Researcher: The target is the DNA-binding transcriptional repressor PuuR, from the Bacteroidota/Chlorobiota group, or possibly one domain of it. The site includes a helix that mixes oily side chains with polar and charged ones, so a binder must cover the former without stranding the latter away from water.

The target sequence is: MIPRKKQKKMNNQLNKVLIDSYMESKAGFPYINKEDVTFVDVKNIMPYGKEVAVFNGFENNSNVSFFLCDFSPGIGPKKHRHPYEETFIVLEGEMEAKVDGKTYIVKEGNIMVVPAGKWHEFTNKTDKKIKTVNIHPVAVMDTEWYDDQSV

The starting design, a 71-residue helical minibinder, is: SGIFKYMTNQQLLDRFMSLLQAHIDTDDPKKQRAIAAEIQKLKDFLAAHDDPRKQHLARKAELALRIIAEN

A model of the two together, with the target as the first chain:
């Protein structure tokens, strides 16, 4: 027989495990964990040329995925969305983003978070290169293209 | 653990969450012991696979079992 006070303490601890599991389920990432250190050279993850490096968490012992972007003027992804938030860090230059039709200018040193389900696109509208880190909080990325133009 | 082998990783996670909720929802020690036994079966199934997703869920199940055993 478990005393009532121990039952409450146990249930609080179990509920924390339950909440964490629920958050993982909603984020769509089964956790990938290996004991060995993973080392990745960026030059080896550029399947589309020198302007984009793609880090897939599921291949690299990580629960996050990201793009490292180095875009020339006029370059940027077409309208798309994800079932999770995407975080953009602008390391160099300035990015014009549209999120559900509203325009944002994201300057160097700024971070933009696009909420789950929002359609977004961005372009380098400047005359200089831009460098960004685009973070997906999942091991397996999930992208829906508005015009179904992705391969 | 005949049924677990037919379940996707998401279904196994859902099963684990369902077992945790059931353990929280009852004060009956006999039911709590039966639920803990089901969590143990699930953990043993998961731990037997070289699948990172199953290994992660096995560690969550192990944590739950330690919480139950310590209280």

Modeller: All the structures and binding effects here come from prediction rather than measurement. Each mutant is compared with the parent sequence, meaning the best design up to that point.

Researcher: Take Q21->N with K60->Y. Binder Q21, in helix 1, lies against target L18. Binder K60, in helix 3, touches target S21 and forms a salt bridge with E24.

Modeller: The mutant ranks lower, and its position on the target is uncertain. Tyrosine cannot supply the positive charge, and asparagine has less reach than glutamine, so either change could be responsible.

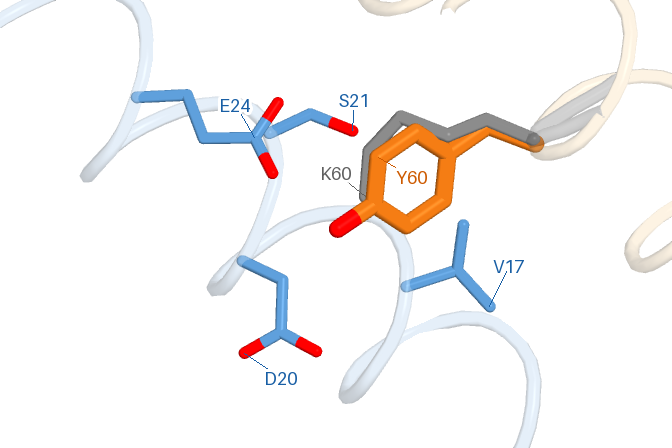
K60->Y near target V17, D20, S21 and E24, with the old side chain gray, the new one orange and target residues blue. Dashes in these pictures mark polar contacts in a single prediction; the text follows the consensus of the predictions, so the two can differ.

Researcher: What about L13->F and L20->F? In binder helix 1, L13 meets target S25, while L20 rests on target V17 and L18.

Modeller: This pair also ranks lower, with no reliable docking. Phenylalanine keeps the oily character, so I suspect that a broad, rigid ring fits poorly at one or both positions.

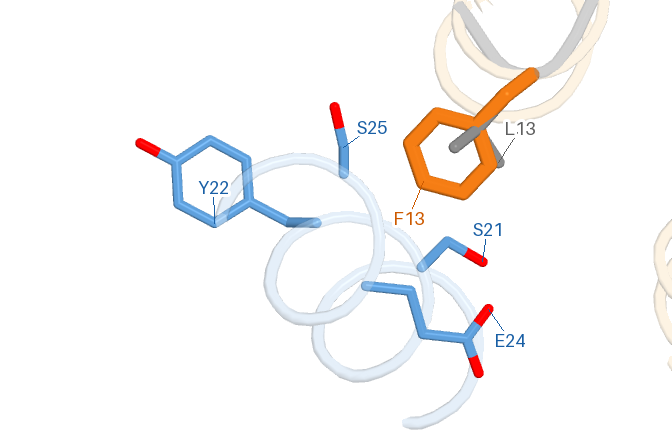
L13->F near target S21, Y22, E24 and S25.

Researcher: And I68->L alone? That isoleucine in binder helix 3 contacts target L14.

Modeller: The ranking is about level, so the parent sequence stays. Leucine touches target M10 as well as L14, but the two isomers apparently cover this patch equally well.

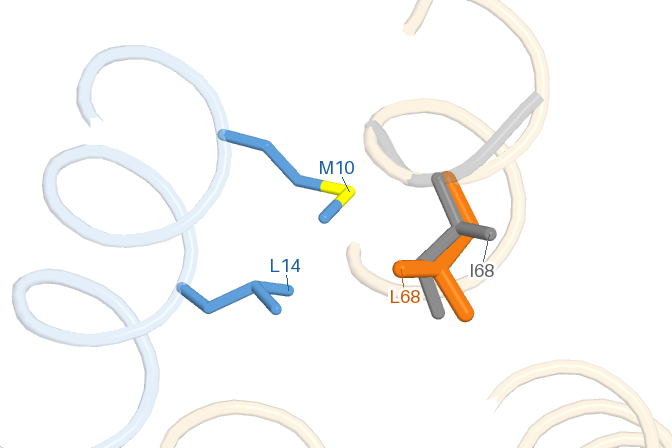
I68->L beside target M10 and L14.

Researcher: How do D14->Q and D27->W fare? Binder D14, in helix 1, only grazes target S25, and D27, in the loop after it, just reaches target Q7.

Modeller: They rank higher, and both enter the parent sequence. The binder shifts, and its Q14 hydrogen-bonds to the backbone of target F58, while W27 brushes target Q7 and Y48. Binder M17 gains target F58, S18 bonds to target E59, and L20 reaches target L14. In exchange, binder Q10 loses its bond to target S25, and K60 keeps its salt bridge but loses its packing. A longer, neutral side chain plausibly suits the approach to acidic target E59, though the credit cannot be split between the changes.

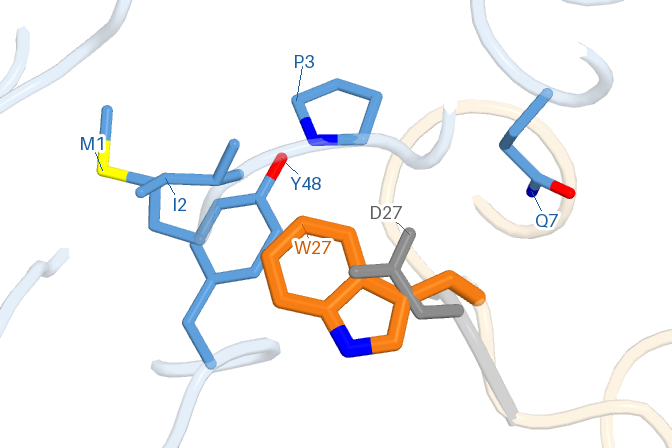
D27->W near target M1, I2, P3, Q7 and Y48.

Researcher: Does I68->L matter in this shifted pose, where binder I68 still meets target L14?

Modeller: Again the rank hardly moves, and isoleucine stays. Leucine adds target M10, while binder L20 loses target L14, so the contacts seem to be redistributed without net benefit.

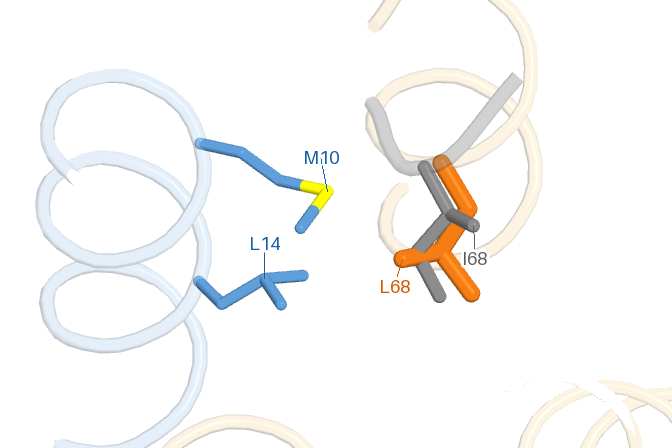
I68->L with target M10 and L14.

Researcher: Consider L20->A with K60->R. Binder L20 now covers target L14, V17 and L18, and K60 pairs with target E24.

Modeller: That mutant ranks lower and has no dependable placement. Arginine keeps the charge, whereas alanine removes most of an oily side chain. The lost bulk is the likelier cause, although arginine's different shape could contribute.

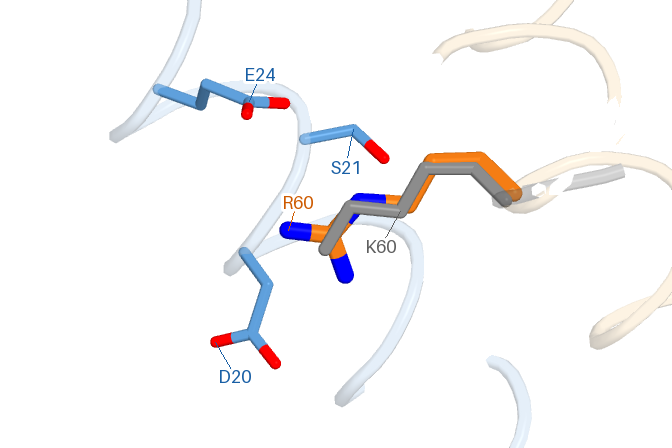
K60->R near target D20, S21 and E24.

Researcher: What happens with L13->Q and I67->T? Binder L13 touches target S25, and I67, in helix 3, lies on target Q13 and L14.

Modeller: It ranks roughly alongside the parent sequence, and neither change is kept. The new glutamine still meets target S25 and hydrogen-bonds to the side chain and backbone of target S21. Threonine, branched like isoleucine, preserves the contacts at 67. Both positions may tolerate polarity, or a gain may offset a loss.

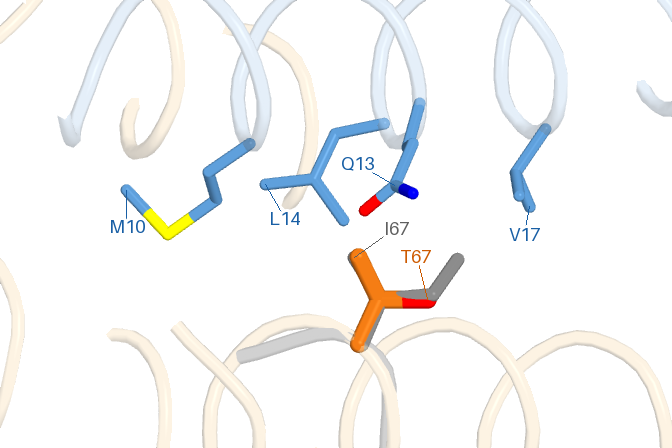
I67->T near target M10, Q13, L14 and V17.

Researcher: Then L20->E with D25->N? Binder L20 sits on target L14, V17 and L18, and D25, at the end of helix 1, touches target P47.

Modeller: The result is a lower rank and an unsettled pose. Glutamate would press a charge against hydrocarbon, with nothing to replace its water. That seems costlier than turning aspartate into its amide, but the two are not separated.

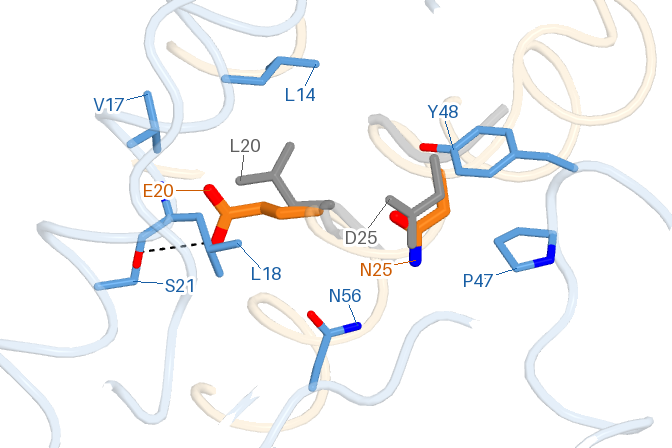
L20->E and D25->N among target L14, V17, L18, S21, P47, Y48 and N56.

Researcher: And Q14->E with L20->K? Binder Q14 bonds to the backbone of target F58, and L20 has the same three oily partners.

Modeller: This one ranks far lower, without a trustworthy arrangement of the chains. Lysine brings a charge to the oily patch, while glutamate loses the amide's hydrogen-bond donor and may repel target E59. Every replacement of binder L20 so far accompanies a drop, which suggests that both shape and hydrophobicity matter there, although each comes with a second change.

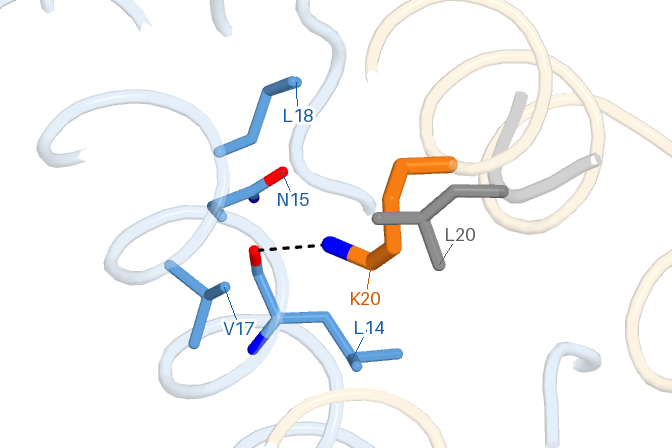
L20->K near target L14, N15, V17 and L18.

Researcher: What does D25->I do by itself? The binder's aspartate lies against target P47.

Modeller: It ranks higher and joins the parent sequence. Isoleucine nestles against target Y48 and the strand residues V54 and F67, a hydrophobic group that probably suits it better than a carboxylate. Binder Q14 also settles against target F58 and E59, and I24 against target L18, while Q21 leaves target N56 and F58.

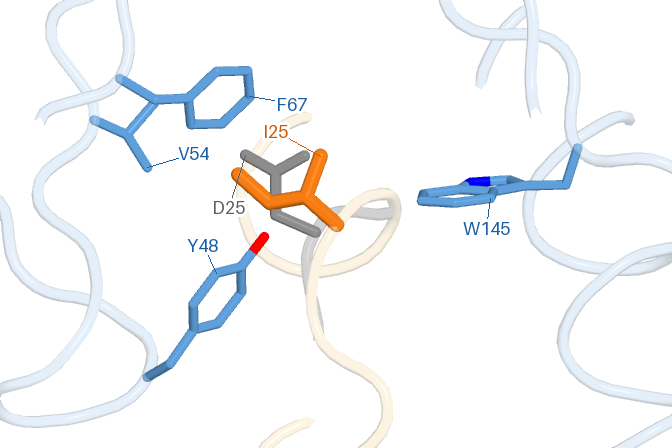
D25->I with target Y48, V54, F67 and W145.

Researcher: How about F16->L and R53->Y? Binder F16, in helix 1, rests on target V17, and R53, in helix 3, only skims target F29.

Modeller: Far lower is where this mutant ranks. Neither new residue keeps a consistent hold on the target. Binder I24 gains target N11, but I25 loses target F67, and W27 loses target K8 and W145. Those distant losses suggest that the binder sits differently, perhaps because the F16 ring supports its helices as well as the interface. The tyrosine could also be involved.

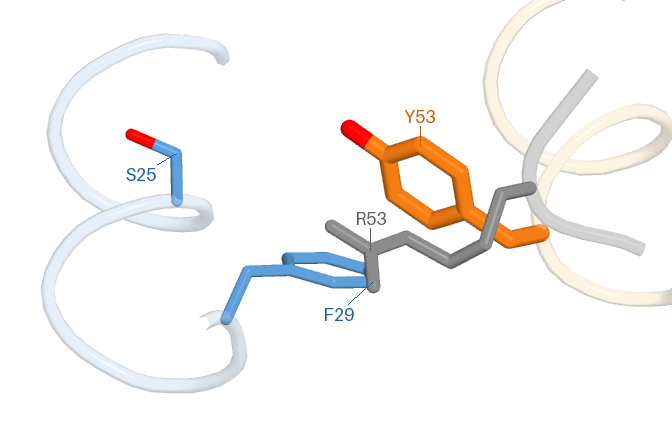
R53->Y near target S25 and F29.

Researcher: Suppose the change is I25->N, at the binder residue touching target Y48, V54 and F67.

Modeller: The mutant ranks lower. Asparagine touches target P47 and Y48, and hydrogen-bonds to Y48 through both side chain and backbone, but gives up V54 and F67. The packing gained by binder Q14 and I24 also goes, though I24 picks up target N11. With aspartate and asparagine both below isoleucine, hydrophobic contact appears to be worth more here than polar bonding.

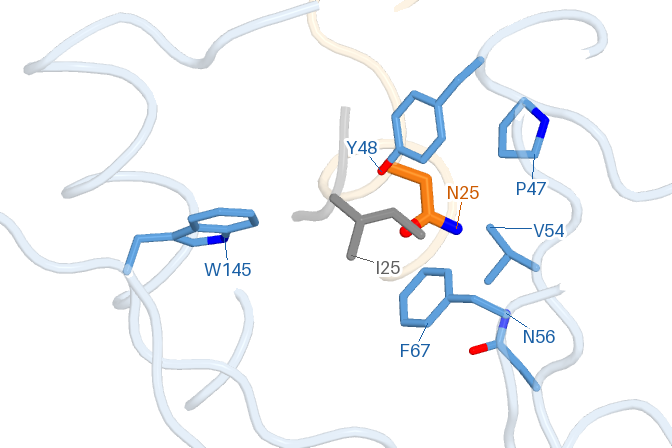
I25->N among target P47, Y48, V54, N56, F67 and W145.

Researcher: What of F4->L? It sits in the binder's opening loop and has no lasting target contact.

Modeller: The rank is essentially unchanged, and F4 stays. Leucine also remains clear of the target, which probably explains why the swap matters so little.

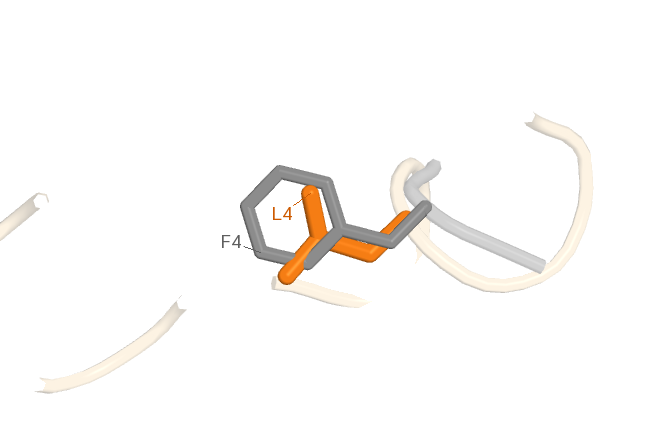
F4->L, with no target residue close enough to draw.

Researcher: Take S18->L with W27->D. Binder S18, in helix 1, lightly contacts target N56, F58 and E59. W27 now lies against target Q7, K8 and W145, with a backbone hydrogen bond to Q7.

Modeller: Together they rank far lower, and no clear binding pose emerges. Aspartate cannot replace the indole's broad surface, and leucine may crowd a partly polar spot. This fits a useful role for binder W27 without isolating it.

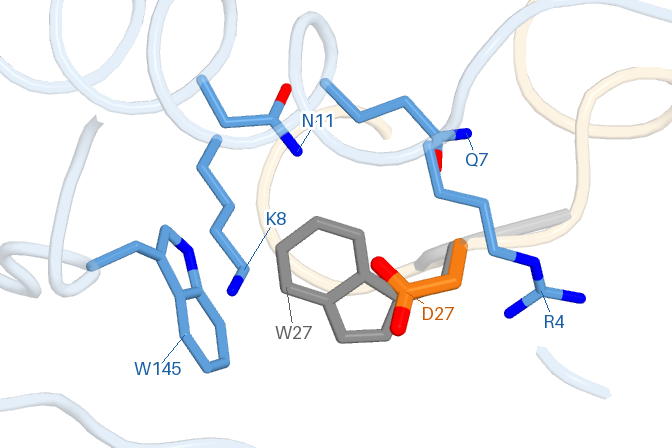
W27->D near target R4, Q7, K8, N11 and W145.

Researcher: And I24->S with H56->N? Binder I24, in helix 1, contacts target L14, N15 and L18, with backbone hydrogen bonds to N11 and W145. Binder H56, in helix 3, bonds to target E24.

Modeller: A lower rank follows. Serine holds only target N11, and asparagine scarcely reaches target E24. Binder L13 gains target S21 and Q21 bonds to target N56, evidently without making up the difference. The lost oily cover, the lost bond to E24, or both could explain it.

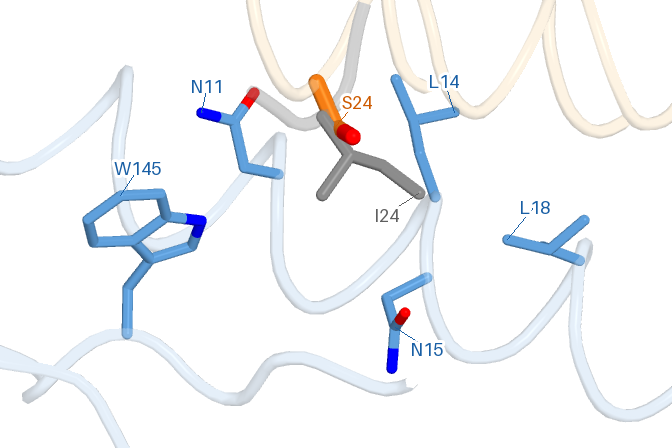
I24->S near target N11, L14, N15, L18 and W145.

Researcher: What about A22->I with R53->D? Binder A22, in helix 1, is at the fringe of target Y48, and R53 at the fringe of target F29.

Modeller: This mutant ranks higher, and both changes are kept. Isoleucine leans on target P47, while aspartate has no stable target partner. Binder Q10 gains target A27 and L13 gains target S21, while K31 loses its packing and hydrogen bond with target Y48. Covering the proline ring is a plausible benefit, but the contacts do not reveal what D53 contributes.

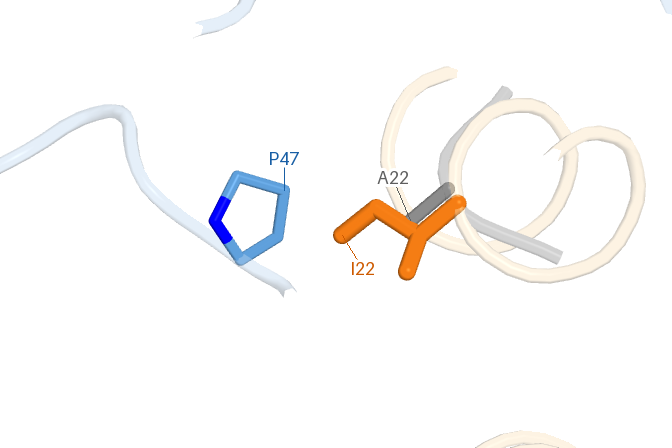
A22->I beside target P47.

Researcher: Which design comes out best overall?

Modeller: That one, carrying D14->Q, A22->I, D25->I, D27->W and R53->D. It ranks far higher than the start, and its interface is predicted with confidence.

Its sequence is: SGIFKYMTNQQLLQRFMSLLQIHIITWDPKKQRAIAAEIQKLKDFLAAHDDPDKQHLARKAELALRIIAEN

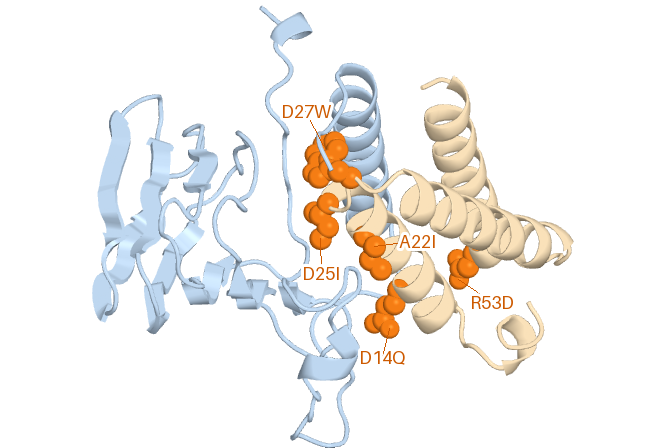
The final complex, with the target pale blue, the binder pale orange and side chains that differ from the start as orange spheres.

Researcher: So what does this target want from a binder?

Modeller: The predictions favor hydrophobic cover along the target helix bearing M10, L14, V17 and L18. Binder F16, M17, L20 and I24 supply it, helped by L63, I67 and I68, with isoleucine or leucine serving at 68. They also favor extending that cover through binder I25 against target Y48 and F67, the clearest gain from a single change. On evidence from paired changes, they favor isoleucine at binder 22 against target P47 and tryptophan at 27 against target P3, Q7, K8 and W145.

The favored polar side chains have definite partners: binder Q14 with the backbone of target F58, and binder H56 and K60 with target E24. The predictions argue against aspartate or asparagine at binder 25. Less directly, they argue against charge or a different size at 20, acids at 14 and 27, and smaller side chains at 16 and 24. A new hydrogen bond is not expected to strengthen binding here if it costs well-fitted hydrophobic contact.